The target is an anti-sigma factor antagonist.

Target sequence: MALTIASREVDGVTVLDLNGRITLGEGSVQLREAVRDLISKGSKNILLNMGDVNYIDSSGLGELVSAFTTAKNQGASVKLLGLTKKVKDVLQLTKLYTVFDIYDDEASAIASYK

Starting nanobody, numbered sequentially along the chain: QVQLVESGGGSVQPGGSLRLSCVVSGYTYSVIVAGWFRQVPGKGLEWVSGIYVRSGSTYYADSVKGRFTISQDNAKNTVYLQMNSLKPEDTAMYYCAALAVYPDTGELYLYWGKGTQVTVSS

Co-folded model of the target and the binder:
Amino acid sequence: MALTIASREVDGVTVLDLNGRITLGEGSVQLREAVRDLISKGSKNILLNMGDVNYIDSSGLGELVSAFTTAKNQGASVKLLGLTKKVKDVLQLTKLYTVFDIYDDEASAIASYK
Amino acid sequence: QVQLVESGGGSVQPGGSLRLSCVVSGYTYSVIVAGWFRQVPGKGLEWVSGIYVRSGSTYYADSVKGRFTISQDNAKNTVYLQMNSLKPEDTAMYYCAALAVYPDTGELYLYWGKGTQVTVSS
Repeated sequence: MALTIASREVDGVTVLDLNGRITLGEGSVQLREAVRDLISKGSKNILLNMGDVNYIDSSGLGELVSAFTTAKNQGASVKLLGLTKKVKDVLQLTKLYTVFDIYDDEASAIASYK
Repeated sequence: QVQLVESGGGSVQPGGSLRLSCVVSGYTYSVIVAGWFRQVPGKGLEWVSGIYVRSGSTYYADSVKGRFTISQDNAKNTVYLQMNSLKPEDTAMYYCAALAVYPDTGELYLYWGKGTQVTVSS
């Protein structure tokens, strides 16, 4: 039900493995804090693995946009990996799909950071 | 809950036009954005177009820009897709979709119609 976040490093990229729901309350707060903590520690290349995110609400959508814009403003880059069908459909219909750099394959996503 | 019923599909020659309609009923004031997706047999769903209900802002996939126009008639709770300069590649089942936001919880629900077939062939 809640969101869990696991962190790992791959070739200079910090990958956050998200599992569950990005919703008002704990899910949105956990995502916000995880991304802001990484940026504050100097991480420049942040990849959000969304492959196990099965639901997102309006707060969660706002938090994804905030993570992207906060990273960009600090010289970092947040990219998305592995959208589930439901999340992809929502992002496409709201025209937020074009806001993010989205990858279906982790190796391709990692390579994109140079 | 929100219900969507599409109509207006059919067969047309390349270069022709069709207008799809999607009647939205039920808890319609919760709908923030509506749009169209399509599916070619054996392929995944492709997003086509969307419209934000309150602002009227419209958006299109690159493959249909300049040829398709999404619009709405709020008095009839209907969303339209005007499809001009149709190509064989546009042949697909077209689905209306609506995203509802429930203000008490912030929850999002994506509702789908059952689809209407568009066939573009000689």

All structures and binding effects here are computed, not measured, and may be mistaken.

## Candidate 1: G106->S

The first mutation gives a small polar side chain to G106 in the binder's CDR3 loop. The glycine uses its backbone to hydrogen-bond with both the backbone and the side chain of target S58.

Against the target, the G106->S variant is predicted to perform on par with the starting design. Serine keeps those bonds and adds a contact with target L24, which apparently brings little. The starting design remains the incumbent, the best design so far and the basis for the next candidate.

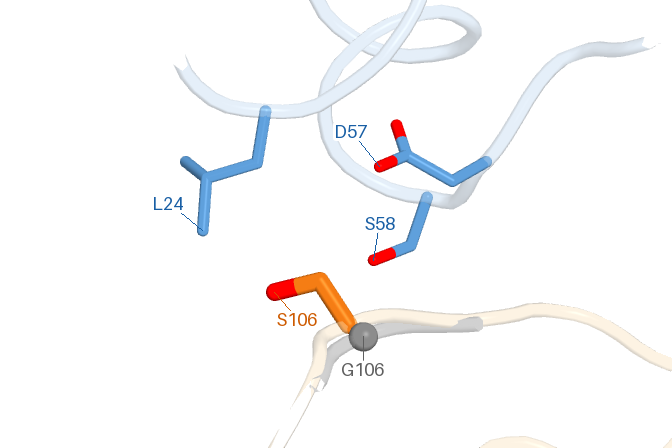
G106->S beside target L24, D57 and S58, with the old residue in gray, the new side chain in orange and the target's residues in blue. Here and below, any dashes link polar atoms that lie close in one sampled model; a bond that most other predictions lack is treated as absent in the text.

## Candidate 2: S57->T

Binder S57, in CDR2, makes no lasting contact with the target. Threonine keeps its hydroxyl and adds a methyl group.

S57->T has essentially no effect on predicted binding. Threonine also fails to engage the target, which probably explains the indifference. The incumbent stays.

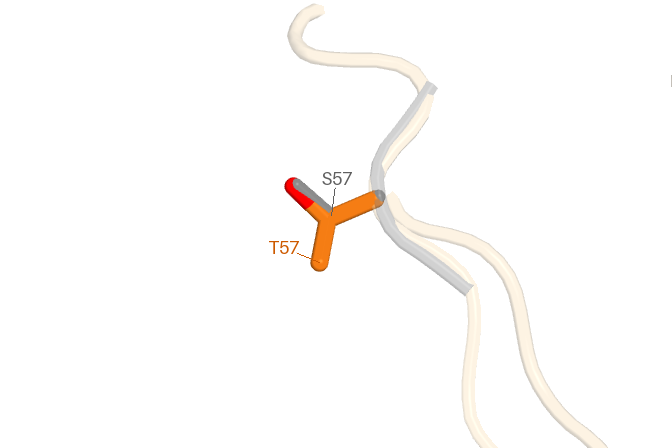
S57->T, with no target residue near enough to be drawn.

## Candidate 3: Y59->D

Binder Y59, in CDR2, rests against target K95. Aspartate replaces its aromatic ring with a short, negatively charged side chain.

Y59->D leaves the nanobody a far weaker binder in the prediction, with no reliable bound arrangement. Although an acid might seem a natural partner for lysine, much of a lysine side chain is hydrocarbon, and a ring lying against it may matter more than an opposite charge. The mutation is discarded.

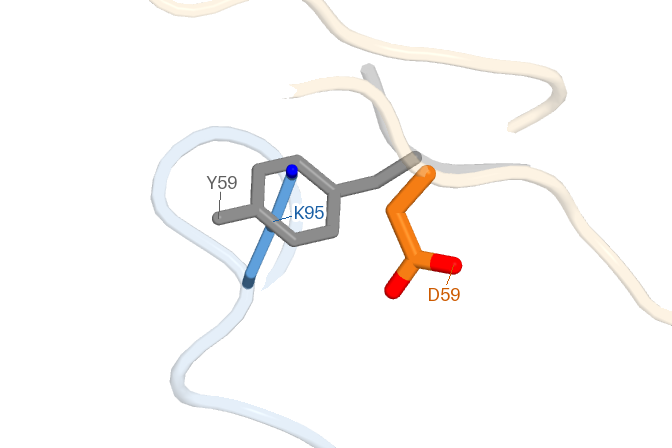
Y59->D beside target K95.

## Candidate 4: G106->L

This mutation puts a bulky, hydrophobic leucine at binder G106, whose backbone bonds to target S58.

G106->L keeps the computed affinity about unchanged. Leucine reaches target L24 and preserves the backbone-to-backbone bond with S58, but the bond to that serine's side chain disappears. The gain and loss may cancel, or both may be minor. The incumbent is retained.

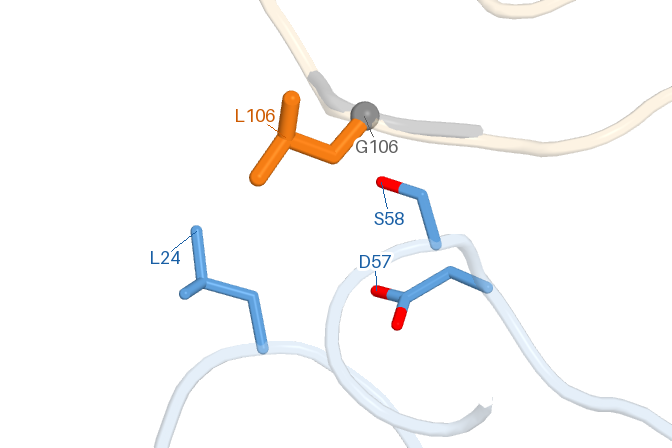
G106->L with target L24, D57 and S58.

## Candidate 5: Y52->V

Binder Y52, in CDR2, lies against target T94 and hydrogen-bonds to its backbone. Valine is shorter, branched and nonpolar.

Once Y52->V is introduced, the nanobody is expected to become a much weaker binder. The variant cannot be placed on the target with confidence. Valine has neither the ring nor the hydroxyl of tyrosine, so it plausibly gives up packing and hydrogen bonding together. Y52 stays.

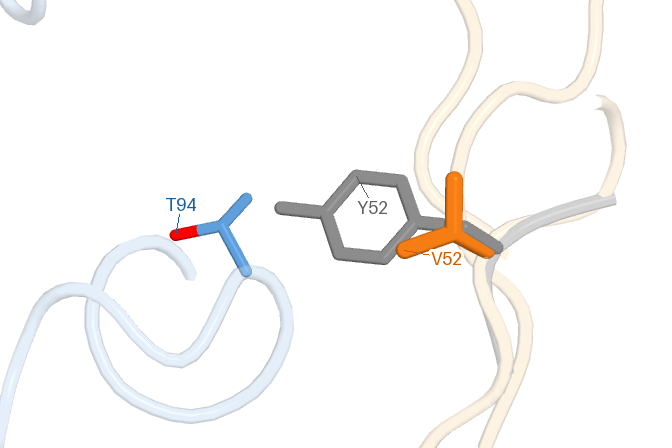
Y52->V near target T94, with the variant laid onto the incumbent's pose.

## Candidate 6: Y59->H

Here binder Y59, the neighbor of target K95, becomes histidine, a smaller aromatic residue with nitrogens in its ring.

Were the binder to take on Y59->H, the predicted result would be an improvement in binding. Histidine maintains the contact with K95 and adds a hydrogen bond to the backbone of target L93. It likely succeeds by keeping a flat packing surface while placing a polar atom within reach of the target's main chain. This candidate becomes the incumbent.

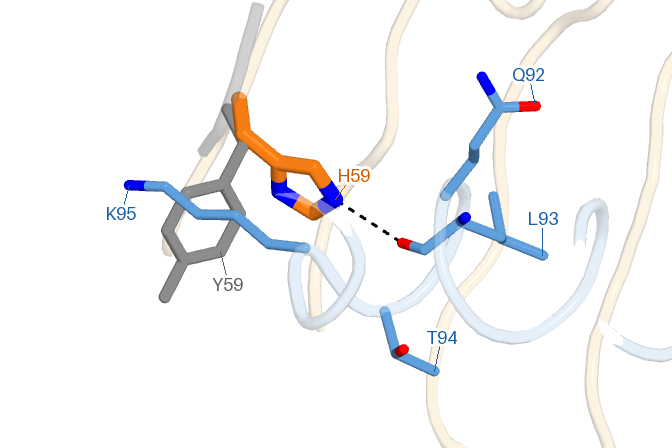
Y59->H with target Q92, L93, T94 and K95.

## Candidate 7: V33->I

Binder V33, in CDR1, makes a hydrophobic contact with L93 on a target helix. Isoleucine extends it by one carbon.

The V33->I variant is predicted to perform worse than the incumbent. Isoleucine still meets target L93 and also reaches T94, so the contacts alone do not explain the loss. Crowding at an already snug site is one possibility. Valine is kept.

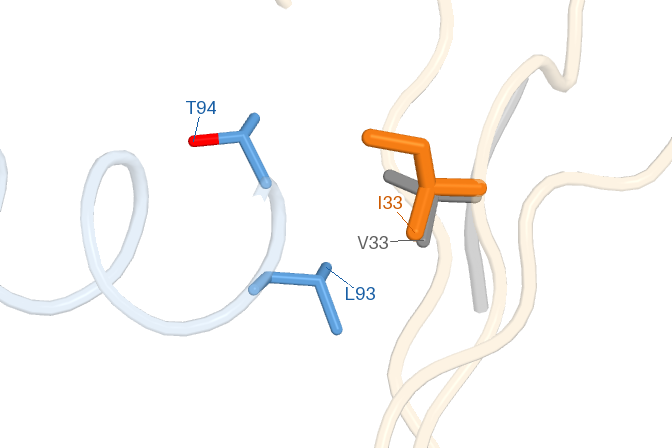
V33->I beside target L93 and T94.

## Candidate 8: Y52->I

Isoleucine, a branched hydrophobic residue, now replaces binder Y52, which packs against target T94 and bonds to its backbone.

Y52->I greatly weakens modelled binding, and no dependable pose emerges. Isoleucine offers more hydrocarbon than valine yet also fares badly, suggesting that aliphatic bulk cannot substitute for a ring able to hydrogen-bond. The incumbent is unchanged.

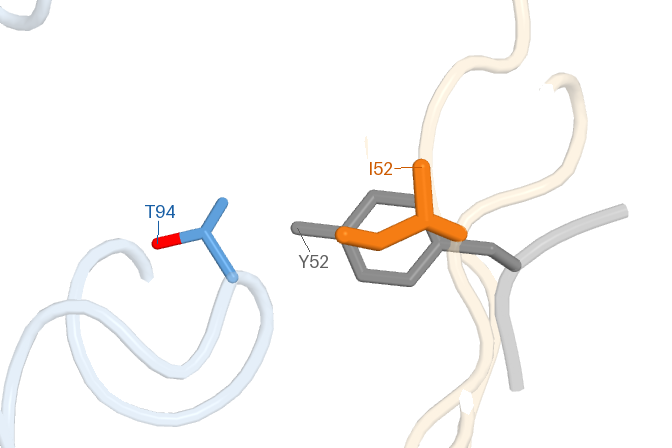
Y52->I beside target T94.

## Candidate 9: G106->K

Binder G106, held to target S58 through its backbone, changes to lysine, which is long, flexible and positively charged.

G106->K leaves the nanobody a stronger predicted binder. Lysine retains the bonds to target S58 and leans on L24. Serine and leucine also reach L24 without benefit, so that contact does not account for the gain. Attraction to the nearby target D57 might contribute, although no salt bridge is seen. The new incumbent carries H59 and K106.

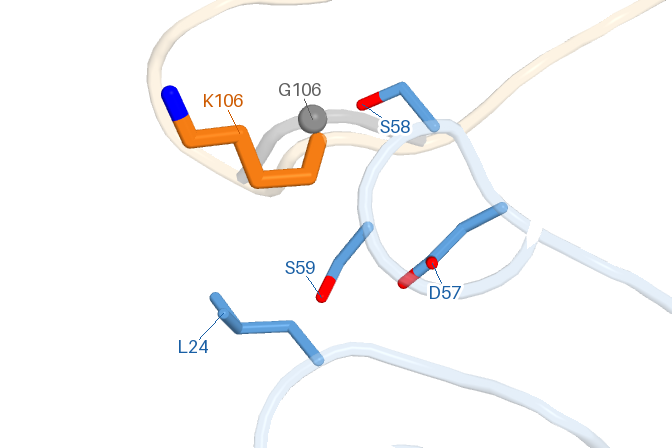
G106->K with target L24, D57, S58 and S59.

## Candidate 10: G50->R

Binder G50, in CDR2, only grazes target L93. Arginine introduces a large, charged side chain where there was none.

G50->R sharply lowers the computed affinity, and the binder's placement becomes uncertain. A glycine with little contact does not necessarily mark free space. Arginine probably cannot fit beside the hydrophobic L93 without clashing or burying its charge. Glycine remains.

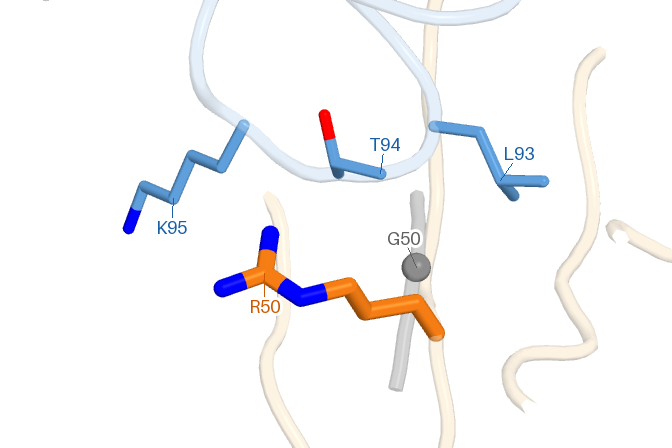
G50->R with target L93, T94 and K95.

## Candidate 11: H59->Q

Binder H59 bonds to the backbone of target L93 and rests on K95. Glutamine offers hydrogen-bonding groups at a similar reach, on a flexible chain.

With H59->Q in place, the nanobody is predicted to bind far more weakly, and its contacts cannot be assigned reliably. Tyrosine and histidine both serve at this position, whereas aspartate and glutamine do not, which points to the ring as the important feature. The incumbent keeps H59.

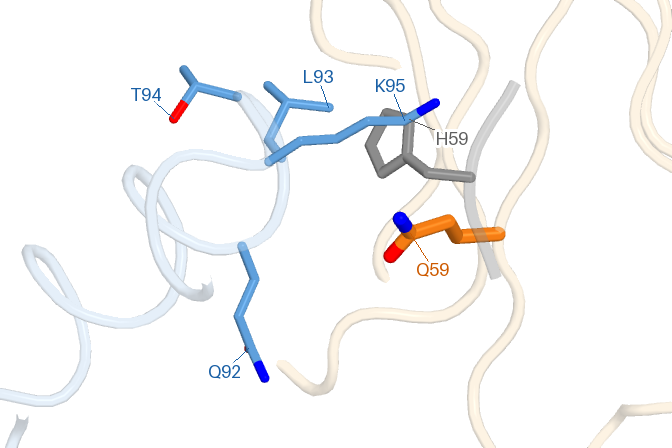
H59->Q with target Q92, L93, T94 and K95.

## Candidate 12: Y52->H

This mutation substitutes a smaller polar ring for binder Y52, the packing and hydrogen-bonding partner of target T94.

Were the binder to adopt Y52->H, the expected result would be a loss of binding, though a milder one than with valine or isoleucine. Histidine preserves both kinds of interaction with T94, and binder H59 gains a bond to the backbone of target K95. These contacts leave the decline unexplained; tyrosine's larger ring may simply fit better. The mutation is not carried forward.

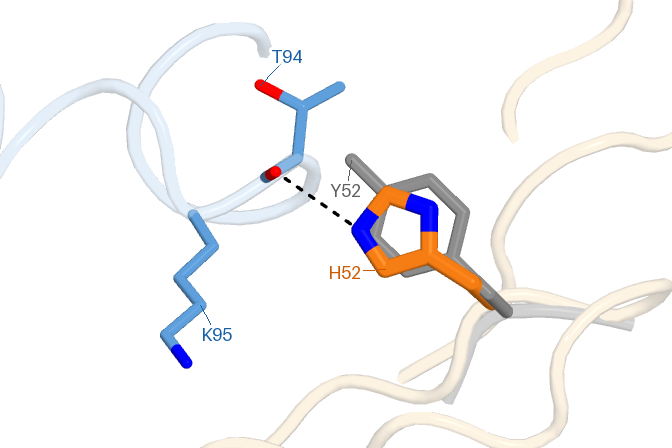
Y52->H beside target T94 and K95.

## Candidate 13: L108->G

Binder L108, in CDR3, nestles against target D57, S58 and L61, while its backbone hydrogen-bonds to target Y55. Glycine removes the side chain entirely.

Against the target, the L108->G variant performs far worse than the incumbent in the prediction. No trustworthy complex is obtained. Glycine could in principle still form the backbone bond, so the likely causes are lost packing and a more mobile loop. L108 is retained.

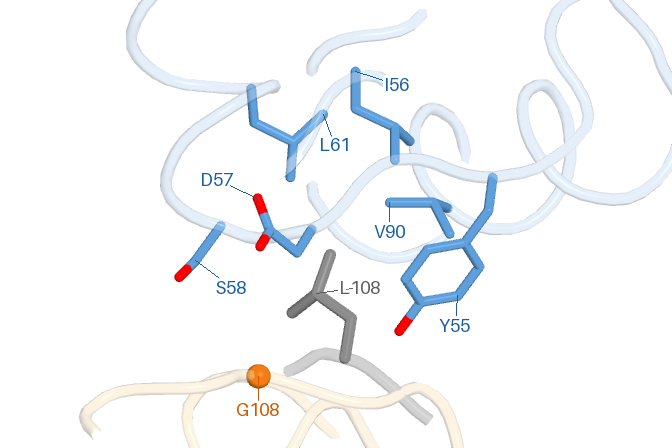
L108->G with target Y55, I56, D57, S58, L61 and V90.

## Candidate 14: V101->E

Binder V101, in CDR3, just brushes target S58. Glutamate is longer and ends in a carboxylate.

V101->E improves predicted binding. Glutamate both packs against S58 and hydrogen-bonds to it. Meanwhile, binder K106 loses the bond from its backbone to the S58 side chain and gains packing on that residue. The serine hydroxyl appears to exchange a backbone partner for a charged acceptor, plausibly a favorable trade. E101 joins H59 and K106 in the new incumbent.

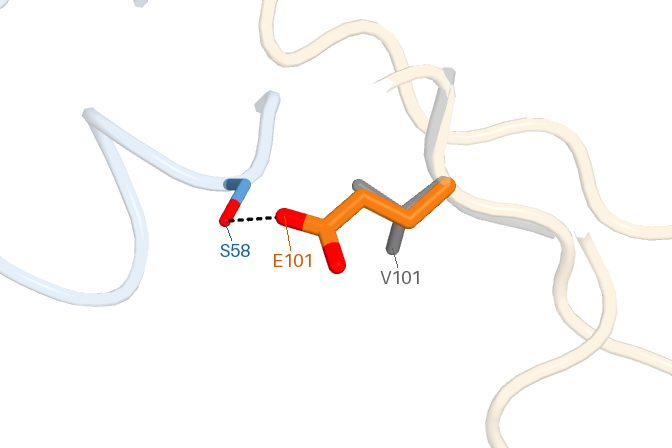
V101->E beside target S58.

## Candidate 15: L110->F

In the incumbent, binder L110 of CDR3 makes only glancing contact with target D89, V90 and L93. Phenylalanine is also hydrophobic, but larger and more rigid.

L110->F leaves a much weaker binder by prediction, without a well-defined docking position. The ring may be too large for the space beside the target helix, though there are no reliable contacts to confirm this. The incumbent stands.

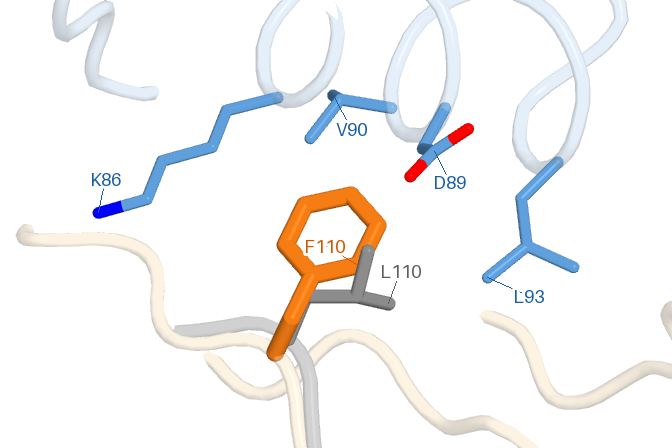
L110->F near target K86, D89, V90 and L93, with the variant laid onto the incumbent's pose.

## Candidate 16: Y52->Q

Glutamine, with its flexible chain and polar amide, replaces binder Y52 at its contact with target T94 and that residue's backbone.

Y52->Q lowers the expected affinity substantially, leaving the bound geometry unresolved. The ability to hydrogen-bond seems insufficient by itself. Of the replacements tried here, only histidine supports a defined complex, which suggests a need for an aromatic ring. Tyrosine is kept.

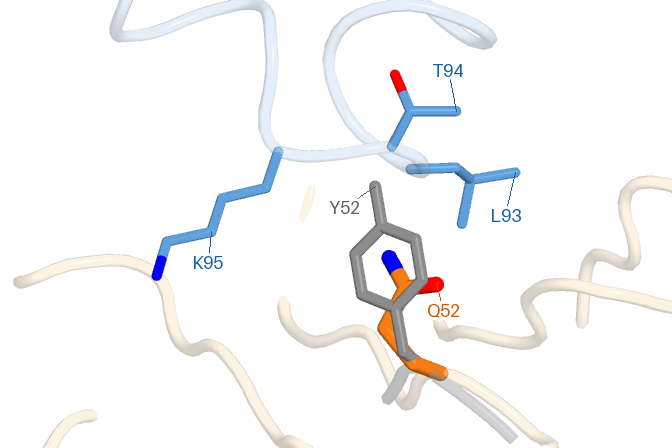
Y52->Q with target L93, T94 and K95.

## Candidate 17: L99->V

Binder L99, in CDR3, sits against V90 on the target helix. Valine is one carbon shorter and branches closer to the backbone.

Once L99->V is introduced, the modelled nanobody becomes a far weaker binder. Valine contacts target L93 instead of V90, and binder E101 and K106 both lose their packing on target S58. Leucine's reach therefore seems to matter both locally and for seating the rest of CDR3. The mutation is discarded.

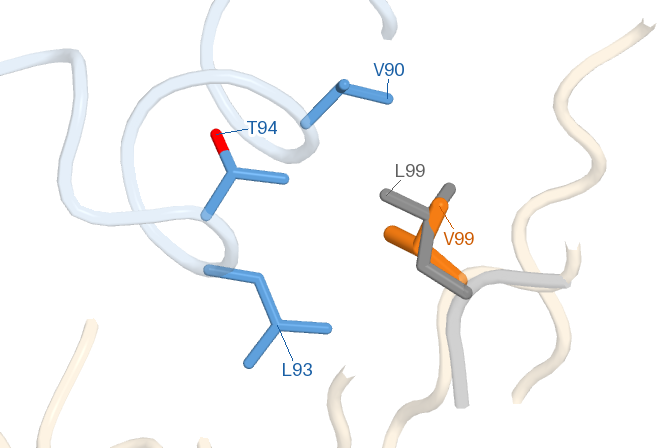
L99->V with target V90, L93 and T94.

## The resulting design

The best design overall carries Y59->H/V101->E/G106->K. It is predicted to bind far better than the starting nanobody, and its interface is modelled with confidence.

Final sequence: QVQLVESGGGSVQPGGSLRLSCVVSGYTYSVIVAGWFRQVPGKGLEWVSGIYVRSGSTHYADSVKGRFTISQDNAKNTVYLQMNSLKPEDTAMYYCAALAEYPDTKELYLYWGKGTQVTVSS

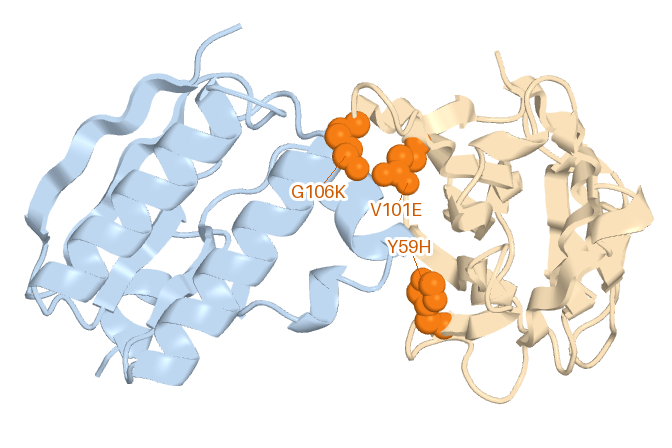
The final complex, with the target in pale blue, the binder in pale orange and the side chains that differ from the start as orange spheres.

## What the target wants from a binder

The predictions favor a binder that engages two regions of the target. The first is the helical stretch from D89 to T94, together with the loop residue K95. Binder V33 and L99 supply hydrophobic side chains of suitable size for target L93 and V90. Binder positions 52 and 59 do best with rings that can hydrogen-bond to the target backbone: tyrosine at 52 and histidine at 59. The binder's framework also contributes, with F37 against target D89 and L93, W47 against Q92 and W112 against D89, although no candidate tests these positions.

The second region centers on target S58. Here the predictions favor leucine at binder position 108 for packing, glutamate at 101 as a hydrogen-bond acceptor, and lysine at 106, a tolerant position whose backbone pairs with that of S58 with each residue tried there.

The changes to avoid, by these predictions, are removing the rings at binder positions 52 and 59, shortening the leucines at 99 and 108, and adding bulk near target L93, as with isoleucine at binder position 33, arginine at 50 or phenylalanine at 110. The computed gains all come from placing polar or charged side chains around hydrophobic contacts that are left intact.